# Mutational analysis of a nanobody against a bacterial YcfA family protein

Target, YcfA family protein: MSEDRFMRGNEFIKKIQKLAKKRGISETVNSSRGKGSHVTLYFGERLTIVRNPKDELKTGTLKAMLSQLGITQNDLNDV

Starting nanobody, numbered sequentially: QVQLQESGGGLVQAGGSLRLSCAASGNDEVFDLMGWYRQAPGKEREFVAAITDGGRTAYADSVKGRFTISRDNAKNTVYLQMNSLKPEDTAVYYCASDQVDYWGQGTQVTVSS

The two are predicted to dock like this:
């Protein structure tokens, strides 16, 4: 729980890349065009966004991202 | 400030269809990823579908092939076309922005057997 409050967006991206490699599924990272600063992270057929990758992820934000990607906190901890 | 207003819920027979709408207004910086979530009585809120401002989509496994998310960026409106409805789809459906930064009030969908 406390570690989730200190994980930054770029660390999350790295963990998702490792998880994708472990599962043998595709992942890509695209920068946004136009408004706002964010990264779109594709994970198989799922996707999420990472706003300001240098910023810490709040617990609620992390929960939403995991739900959007269809993975659990345990999946994230195993990488 | 951001406002999200869902509409289109109701009572429908199993096998039927409904189309939900979510009108979004306010600060458009949080509309990069729009989505639908649902919560059945006594259960946690679960992800249903999401769509980027560029039109890329993702779906929960339980609804893939039956539900279609779409958006009209000019109207700031997101839609969920729900086909082949099952009693298990009964829930309050919520529209949410980005990382669930904002929710609507929800619209009830009831699927009778």
């Amino acid at each position: 729980m406390s570690e989730d409050r200190f994980m930054r967006g770029n660390e999350f991206i790295k963990k998702i890349q490792k998880l994708a490699k472990k599962r043998g599924i595709s992942e890509t990272v695209n920068s946004s065009r136009g408004k706002g600063s964010h990264v779109t992270l594709y994970f198989g057929e799922r996707l999420t966004i990472v706003r300001n990758p240098k910023d810490e992820l709040k617990t609620g934000t992390l929960k939403a991202m995991l739900s959007q990607l269809g993975i659990t906190q345990n999946d994230l901890n195993d990488v | 400030q951001v406002q999200l207003q869902e509409s289109g819920g109701g009572l429908v027979q199993a096998g039927g269809s409904l189309r939900l709408s979510c009108a979004a207004s306010g600060n458009d910086e949080v509309f990069d990823l729009m989505g639908w979530y649902r919560q059945a009585p006594g259960k946690e809120r679960e992800f249903v579908a999401a769509i980027t401002d560029g039109g890329r989509t993702a779906y929960a496994d339980s609804v893939k092939g039956r539900f279609t998310i779409s958006r009209d960026n000019a109207k700031n409106t997101v839609y969920l076309q729900m086909n082949s409805l099952k009693p298990e789809d009964t829930a309050v459906y919520y529209c949410a922005s980005d990382q669930v930064d904002y929710w609507g009030q929800g619209t009830q969908v009831t699927v009778s057997s």

All structures and binding effects described here are computed, and none has been tested by experiment.

## 1. Positions 32 and 59

With leucine in place of Asp32 (CDR1) and glycine in place of Tyr59 (CDR2), predicted affinity decreases sharply from that of the starting nanobody, the initial template. Asp32 hydrogen-bonds to target His38 and forms a salt bridge with Arg51, whereas leucine only packs against these and Ile49. Position 59 loses its backbone hydrogen bond to target Arg46. The pose shifts, and binder Tyr37 and Phe47 separate from the target's helix at Gln68.

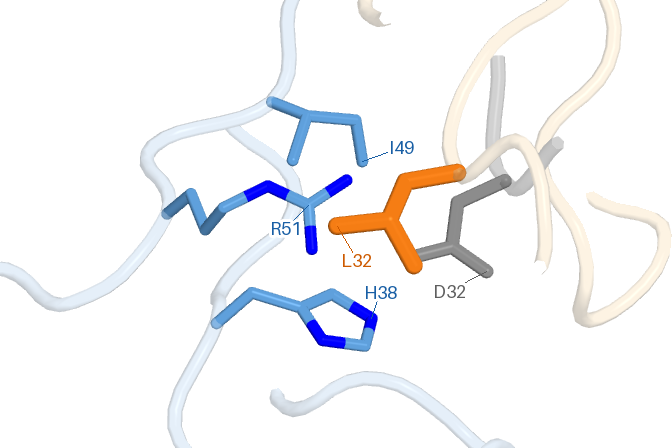
Leucine in place of Asp32 near target His38, Ile49 and Arg51, with the old side chain gray, the new one orange and the target blue. The close-ups each come from a single predicted structure, whose polar contacts are dashed; only those that persist from model to model count as bonds in the text.

## 2. Positions 32 and 98

A mutant with leucine in place of Asp32 and histidine in place of Asp98 (CDR3) is expected to be a weaker binder. Both salt bridges to target Arg51 disappear, as does the backbone hydrogen bond from position 98 to target Gln68. Leucine rests only on His38 and histidine on Arg51, apparently too little compensation.

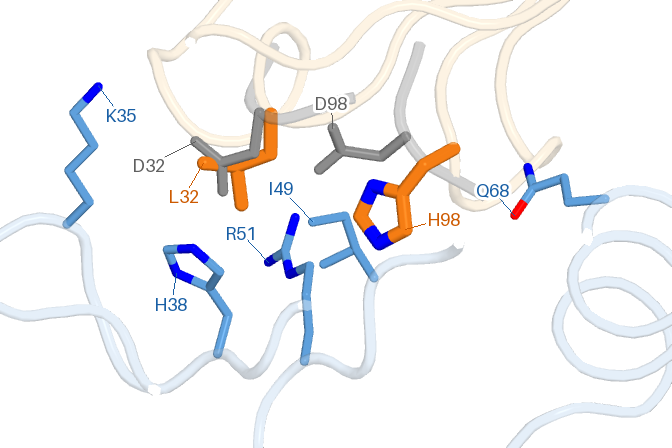
Leucine 32 and histidine 98 with target His38, Ile49, Arg51 and Gln68.

## 3. Positions 29 and 32

Leucine in place of Glu29 (CDR1) and glutamate in place of Asp32 make the nanobody much less likely to bind, by the model. Both original residues engage target Arg51, Glu29 through a backbone hydrogen bond. The mutant has no reliable docking position, so its contacts cannot explain the loss.

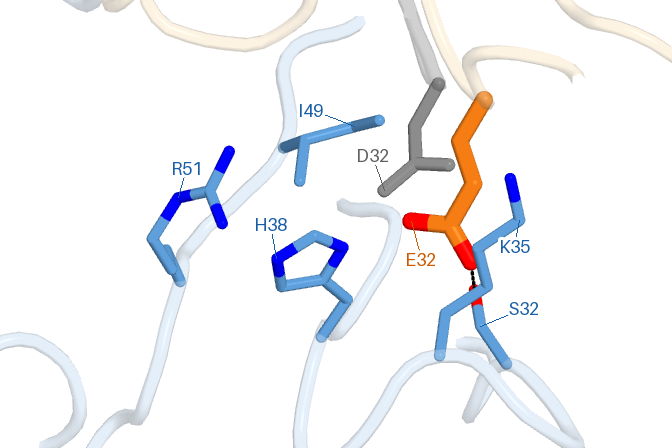
Glutamate in place of Asp32 near target His38 and Arg51.

## 4. Positions 32 and 100

Predicted affinity decreases with serine in place of both Asp32 and Val100 (CDR3). Ser32 hydrogen-bonds to target His38 and Arg51 but cannot form a salt bridge. Ser100 only grazes target Ala64, against which valine packs, and binder Leu33 leaves target Thr48. Hydrogen bonds alone may not make up for the lost charge and packing.

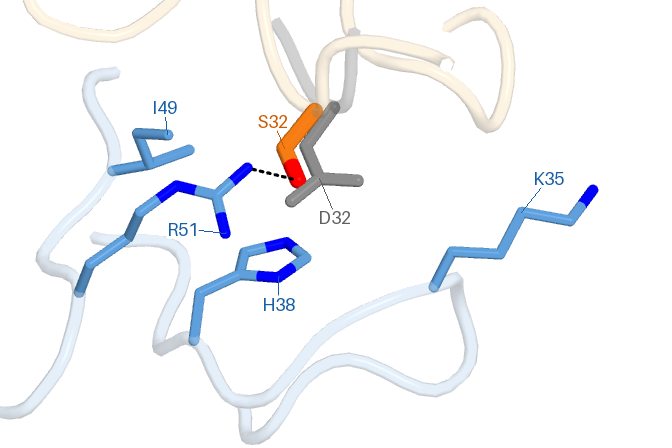
Serine in place of Asp32 near target His38 and Arg51.

## 5. Positions 29 and 99

Phenylalanine in place of Glu29, with aspartate in place of Gln99 (CDR3), is expected to give a far weaker binder. No dependable complex emerges. In the template, Gln99 hydrogen-bonds to target Thr48, Gln68 and the Ile49 backbone while packing against Ile49, Thr61 and Met65. A shorter, charged side chain plausibly suits this partly nonpolar site poorly, although position 29 may contribute.

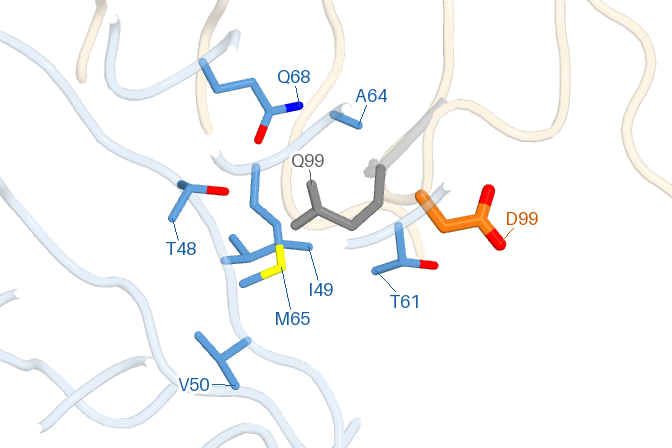
Aspartate in place of Gln99, superimposed on the template's pose, near target Thr48, Ile49, Thr61 and Met65.

## 6. Positions 33 and 56

With methionine in place of Leu33 (CDR1) and tyrosine in place of Arg56 (CDR2), predicted affinity decreases greatly. Leucine covers the target strand from Leu47 to Ile49; methionine gives up Thr48 and reaches Gln68, which loses its backbone hydrogen bond with binder Asp98. Tyrosine merely brushes target Tyr42, where arginine packs. Either mutation could be responsible.

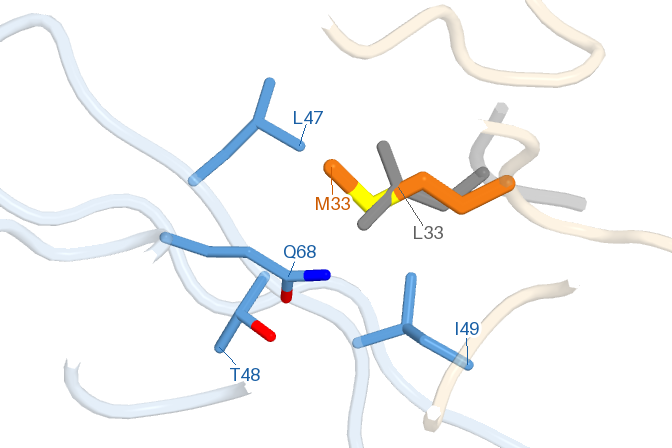
Methionine in place of Leu33 near target Leu47, Thr48, Ile49 and Gln68.

## 7. Positions 59 and 99

The mutant with arginine in place of Tyr59 and leucine in place of Gln99 is far less likely to bind, by the model. Its placement on the target is uncertain. Leucine cannot supply glutamine's side-chain hydrogen bonds, and the new arginine could be repelled by target Arg46, but both explanations are conjectural.

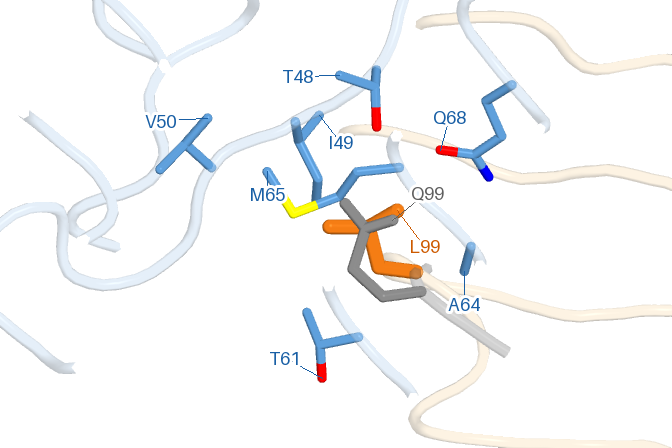
Leucine in place of Gln99 near target Thr48, Ile49, Met65 and Gln68.

## 8. Positions 32 and 58

With phenylalanine in place of Asp32 and serine in place of Ala58 (CDR2), predicted affinity increases. Phenylalanine trades polar bonds for packing against target His38, Ile49 and Arg51, whose flat guanidinium group suits an aromatic neighbor. Binder Asp101 gains a salt bridge to Arg51. Serine retains alanine's contact with target Arg46 and adds packing and a hydrogen bond at Leu47, the latter to its backbone. The gain cannot be divided between the mutations, and both enter the new template.

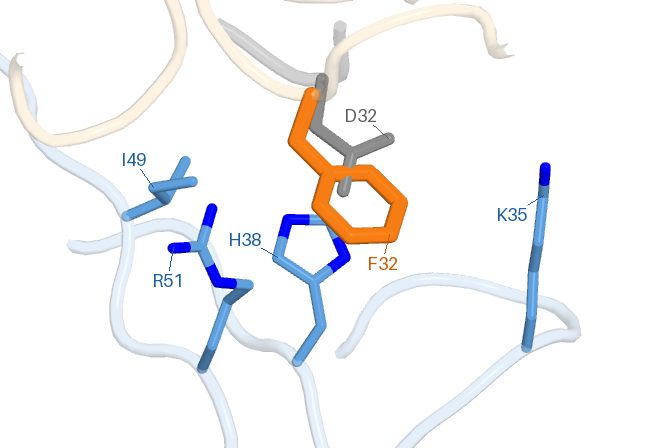
Phenylalanine in place of Asp32 near target His38, Ile49 and Arg51.

## 9. Positions 52 and 58

Asparagine in place of Thr52 (CDR2) and arginine in place of Ser58 are expected to yield a much weaker binder. The model finds no convincing orientation. Both original residues lie against target Leu47, and a long cation at position 58 may be both crowded and repelled by target Arg46.

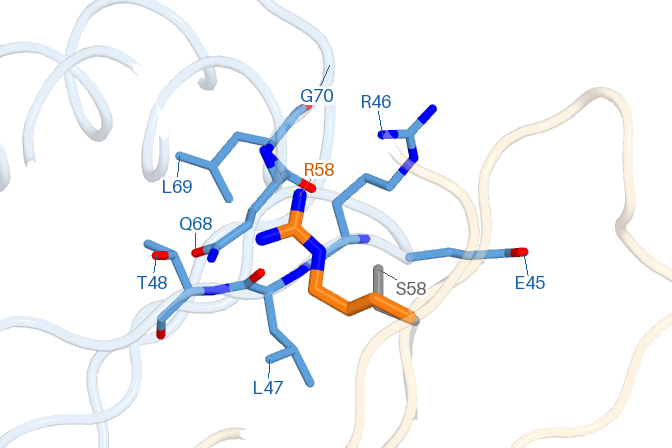
Arginine in place of Ser58, superimposed on the template's pose, near target Arg46 and Leu47.

## 10. Positions 99 and 101

Predicted affinity is essentially unchanged with asparagine in place of Gln99 and glutamate in place of Asp101 (CDR3). The shorter amide keeps the hydrogen bond to the target's Ile49 backbone and adds others to Thr48 and Gln68, but no longer packs against Ile49 or Met65. Glu101 loses the Arg51 salt bridge. These effects may cancel, and neither mutation is retained.

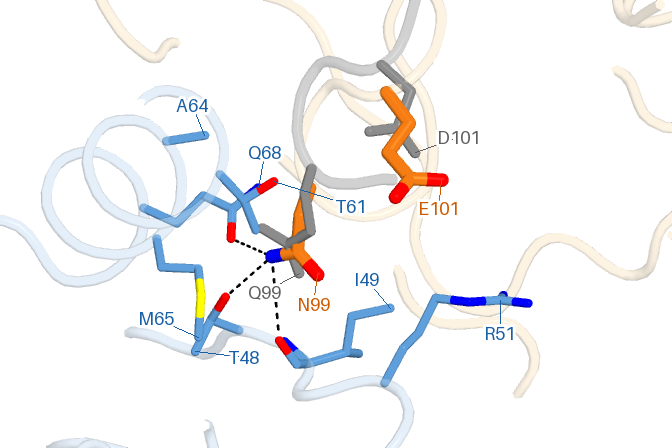
Asparagine 99 and glutamate 101 with target Thr48, Ile49, Arg51 and Gln68.

## 11. Positions 32 and 33

With glutamate in place of Phe32 and glutamine in place of Leu33, the nanobody is much less likely to bind, by the model. Glutamate hydrogen-bonds to target His38 but abandons Ile49 and Arg51, forming no salt bridge. Glutamine stays on Ile49 and bonds to target Gln68, while binder Ser58 loses its backbone partner at Leu47. The surface around Ile49 appears to favor nonpolar cover.

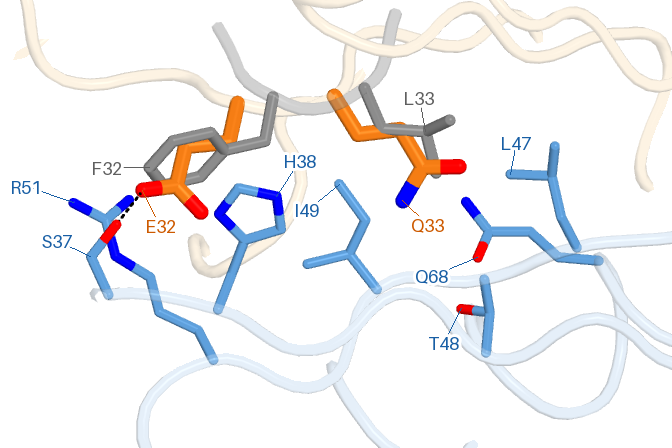
Glutamate 32 and glutamine 33 with target His38, Ile49, Arg51 and Gln68.

## 12. Positions 32 and 98

Methionine in place of Phe32, with asparagine in place of Asp98, is expected to make a stronger binder. Methionine packs against the same target residues as phenylalanine. Asparagine gives up the Arg51 salt bridge but, unlike the earlier histidine, preserves the Ile49 packing and the backbone hydrogen bond to Gln68. Binder Leu33 regains target Leu47 and Thr48. A neutral amide may be easier to bury here than a carboxylate. This mutant becomes the template.

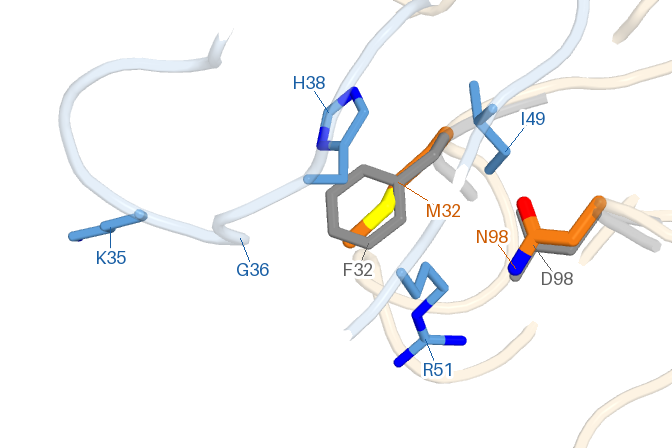
Methionine 32 and asparagine 98 with target His38, Ile49 and Arg51.

## 13. Positions 99 and 100

With histidine in place of Gln99 and glycine in place of Val100, predicted affinity increases. Histidine keeps the hydrogen bond to the target's Ile49 backbone and the packing against Ile49, Thr61 and Met65, but loses Thr48 and Ala64. Valine only skims Ala64 in this template, and glycine makes no lasting contact. Binder Leu33 also leaves Leu47 and Thr48, so the contacts do not explain the gain; glycine might relieve loop strain. Both mutations are carried forward.

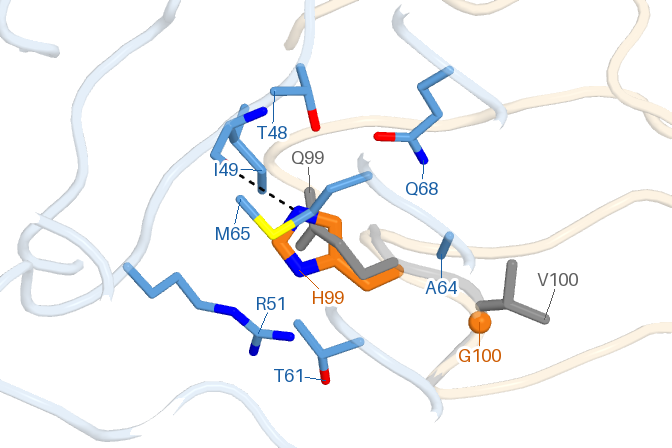
Histidine 99 and glycine 100 with target Ile49, Thr61, Ala64 and Met65.

## 14. Positions 30 and 32

Serine in place of Val30 (CDR1) and phenylalanine in place of Met32 leave predicted affinity about level. Valine's packing against target Lys35 is lost, while phenylalanine reproduces methionine's contacts with His38, Ile49 and Arg51. The template is kept.

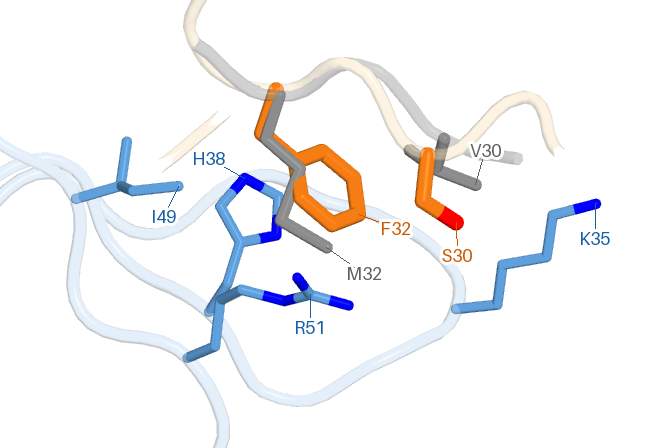
Serine 30 and phenylalanine 32 with target Lys35, His38, Ile49 and Arg51.

## 15. Positions 28 and 32

A mutant with isoleucine in place of Asp28 (CDR1) and phenylalanine in place of Met32 is about as likely to bind as the template, by the model. Neither residue at position 28 holds the target, and position 32 keeps its partners. A new salt bridge between binder Glu29 and target Lys35 brings no evident benefit, and the template stands.

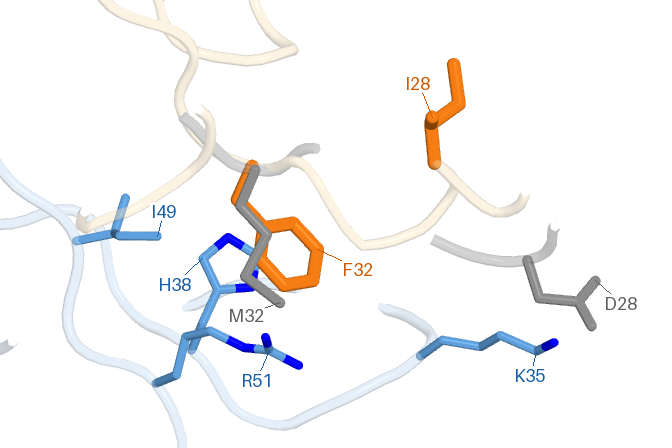
Isoleucine 28 and phenylalanine 32 with target Lys35, His38, Ile49 and Arg51.

## 16. Positions 32 and 54

Phenylalanine in place of Met32 and aspartate in place of Gly54 (CDR2) are expected to give a comparable binder. Position 54 has no stable target contact before or after, and the packing at position 32 persists. Methionine and phenylalanine therefore seem interchangeable here; the template is unaltered.

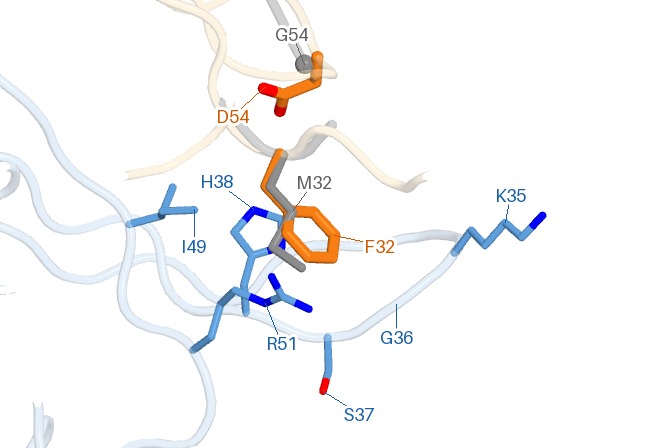
Phenylalanine 32 and aspartate 54 with target His38, Ile49 and Arg51.

## 17. Positions 28 and 30

With isoleucine in place of Asp28 and serine in place of Val30, predicted affinity scarcely moves. Neither new residue engages the target steadily, suggesting that valine's contact with target Lys35 is dispensable. Neither mutation is adopted.

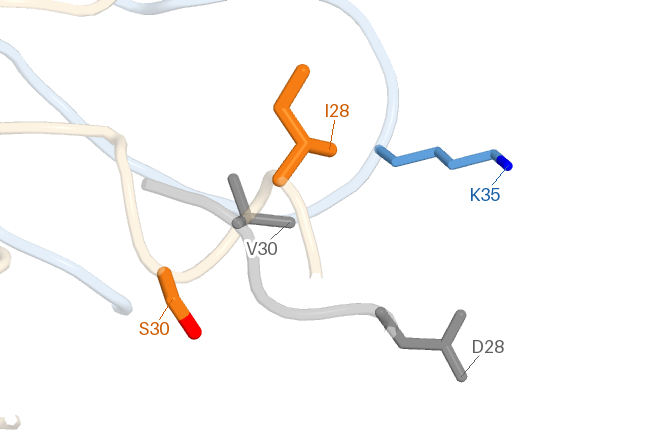
Isoleucine 28 and serine 30 with target Lys35.

## What the predictions favor

The best design is mutant 13, which differs from the start at Met32, Ser58, Asn98, His99 and Gly100. Its interface is modeled with confidence, and it is expected to be a far stronger binder.

Final sequence: QVQLQESGGGLVQAGGSLRLSCAASGNDEVFMLMGWYRQAPGKEREFVAAITDGGRTSYADSVKGRFTISRDNAKNTVYLQMNSLKPEDTAVYYCASNHGDYWGQGTQVTVSS

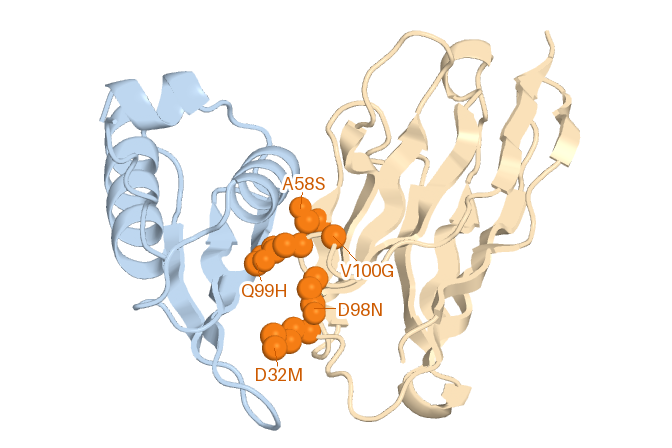
The final complex, with the target pale blue, the binder pale orange and the side chains that differ from the start as orange spheres.

Because all mutations come in pairs, individual preferences are inferences. The predictions favor methionine or phenylalanine at binder position 32, covering target His38, Ile49 and Arg51, with Leu33 beside it on Ile49. Position 58 suits a small hydroxyl that reaches the target's Leu47 backbone. In CDR3, they favor asparagine at 98 and, at 99, a residue that hydrogen-bonds to the Ile49 backbone while packing toward the target helix, best represented by histidine followed by glycine.

The binder's Tyr37 and Phe47 hold that helix, Thr52, Arg56 and Tyr59 line the target's strands, and Asp61, Lys64 and Asp101 pair with target Arg46, Glu45 and Arg51, respectively. Binder positions 28, 30 and 54 appear tolerant. The predictions argue against glutamate, serine or leucine at 32, replacement of Leu33 or Tyr59, arginine at 58, histidine at 98, and aspartate or leucine at 99, at least in the combinations examined.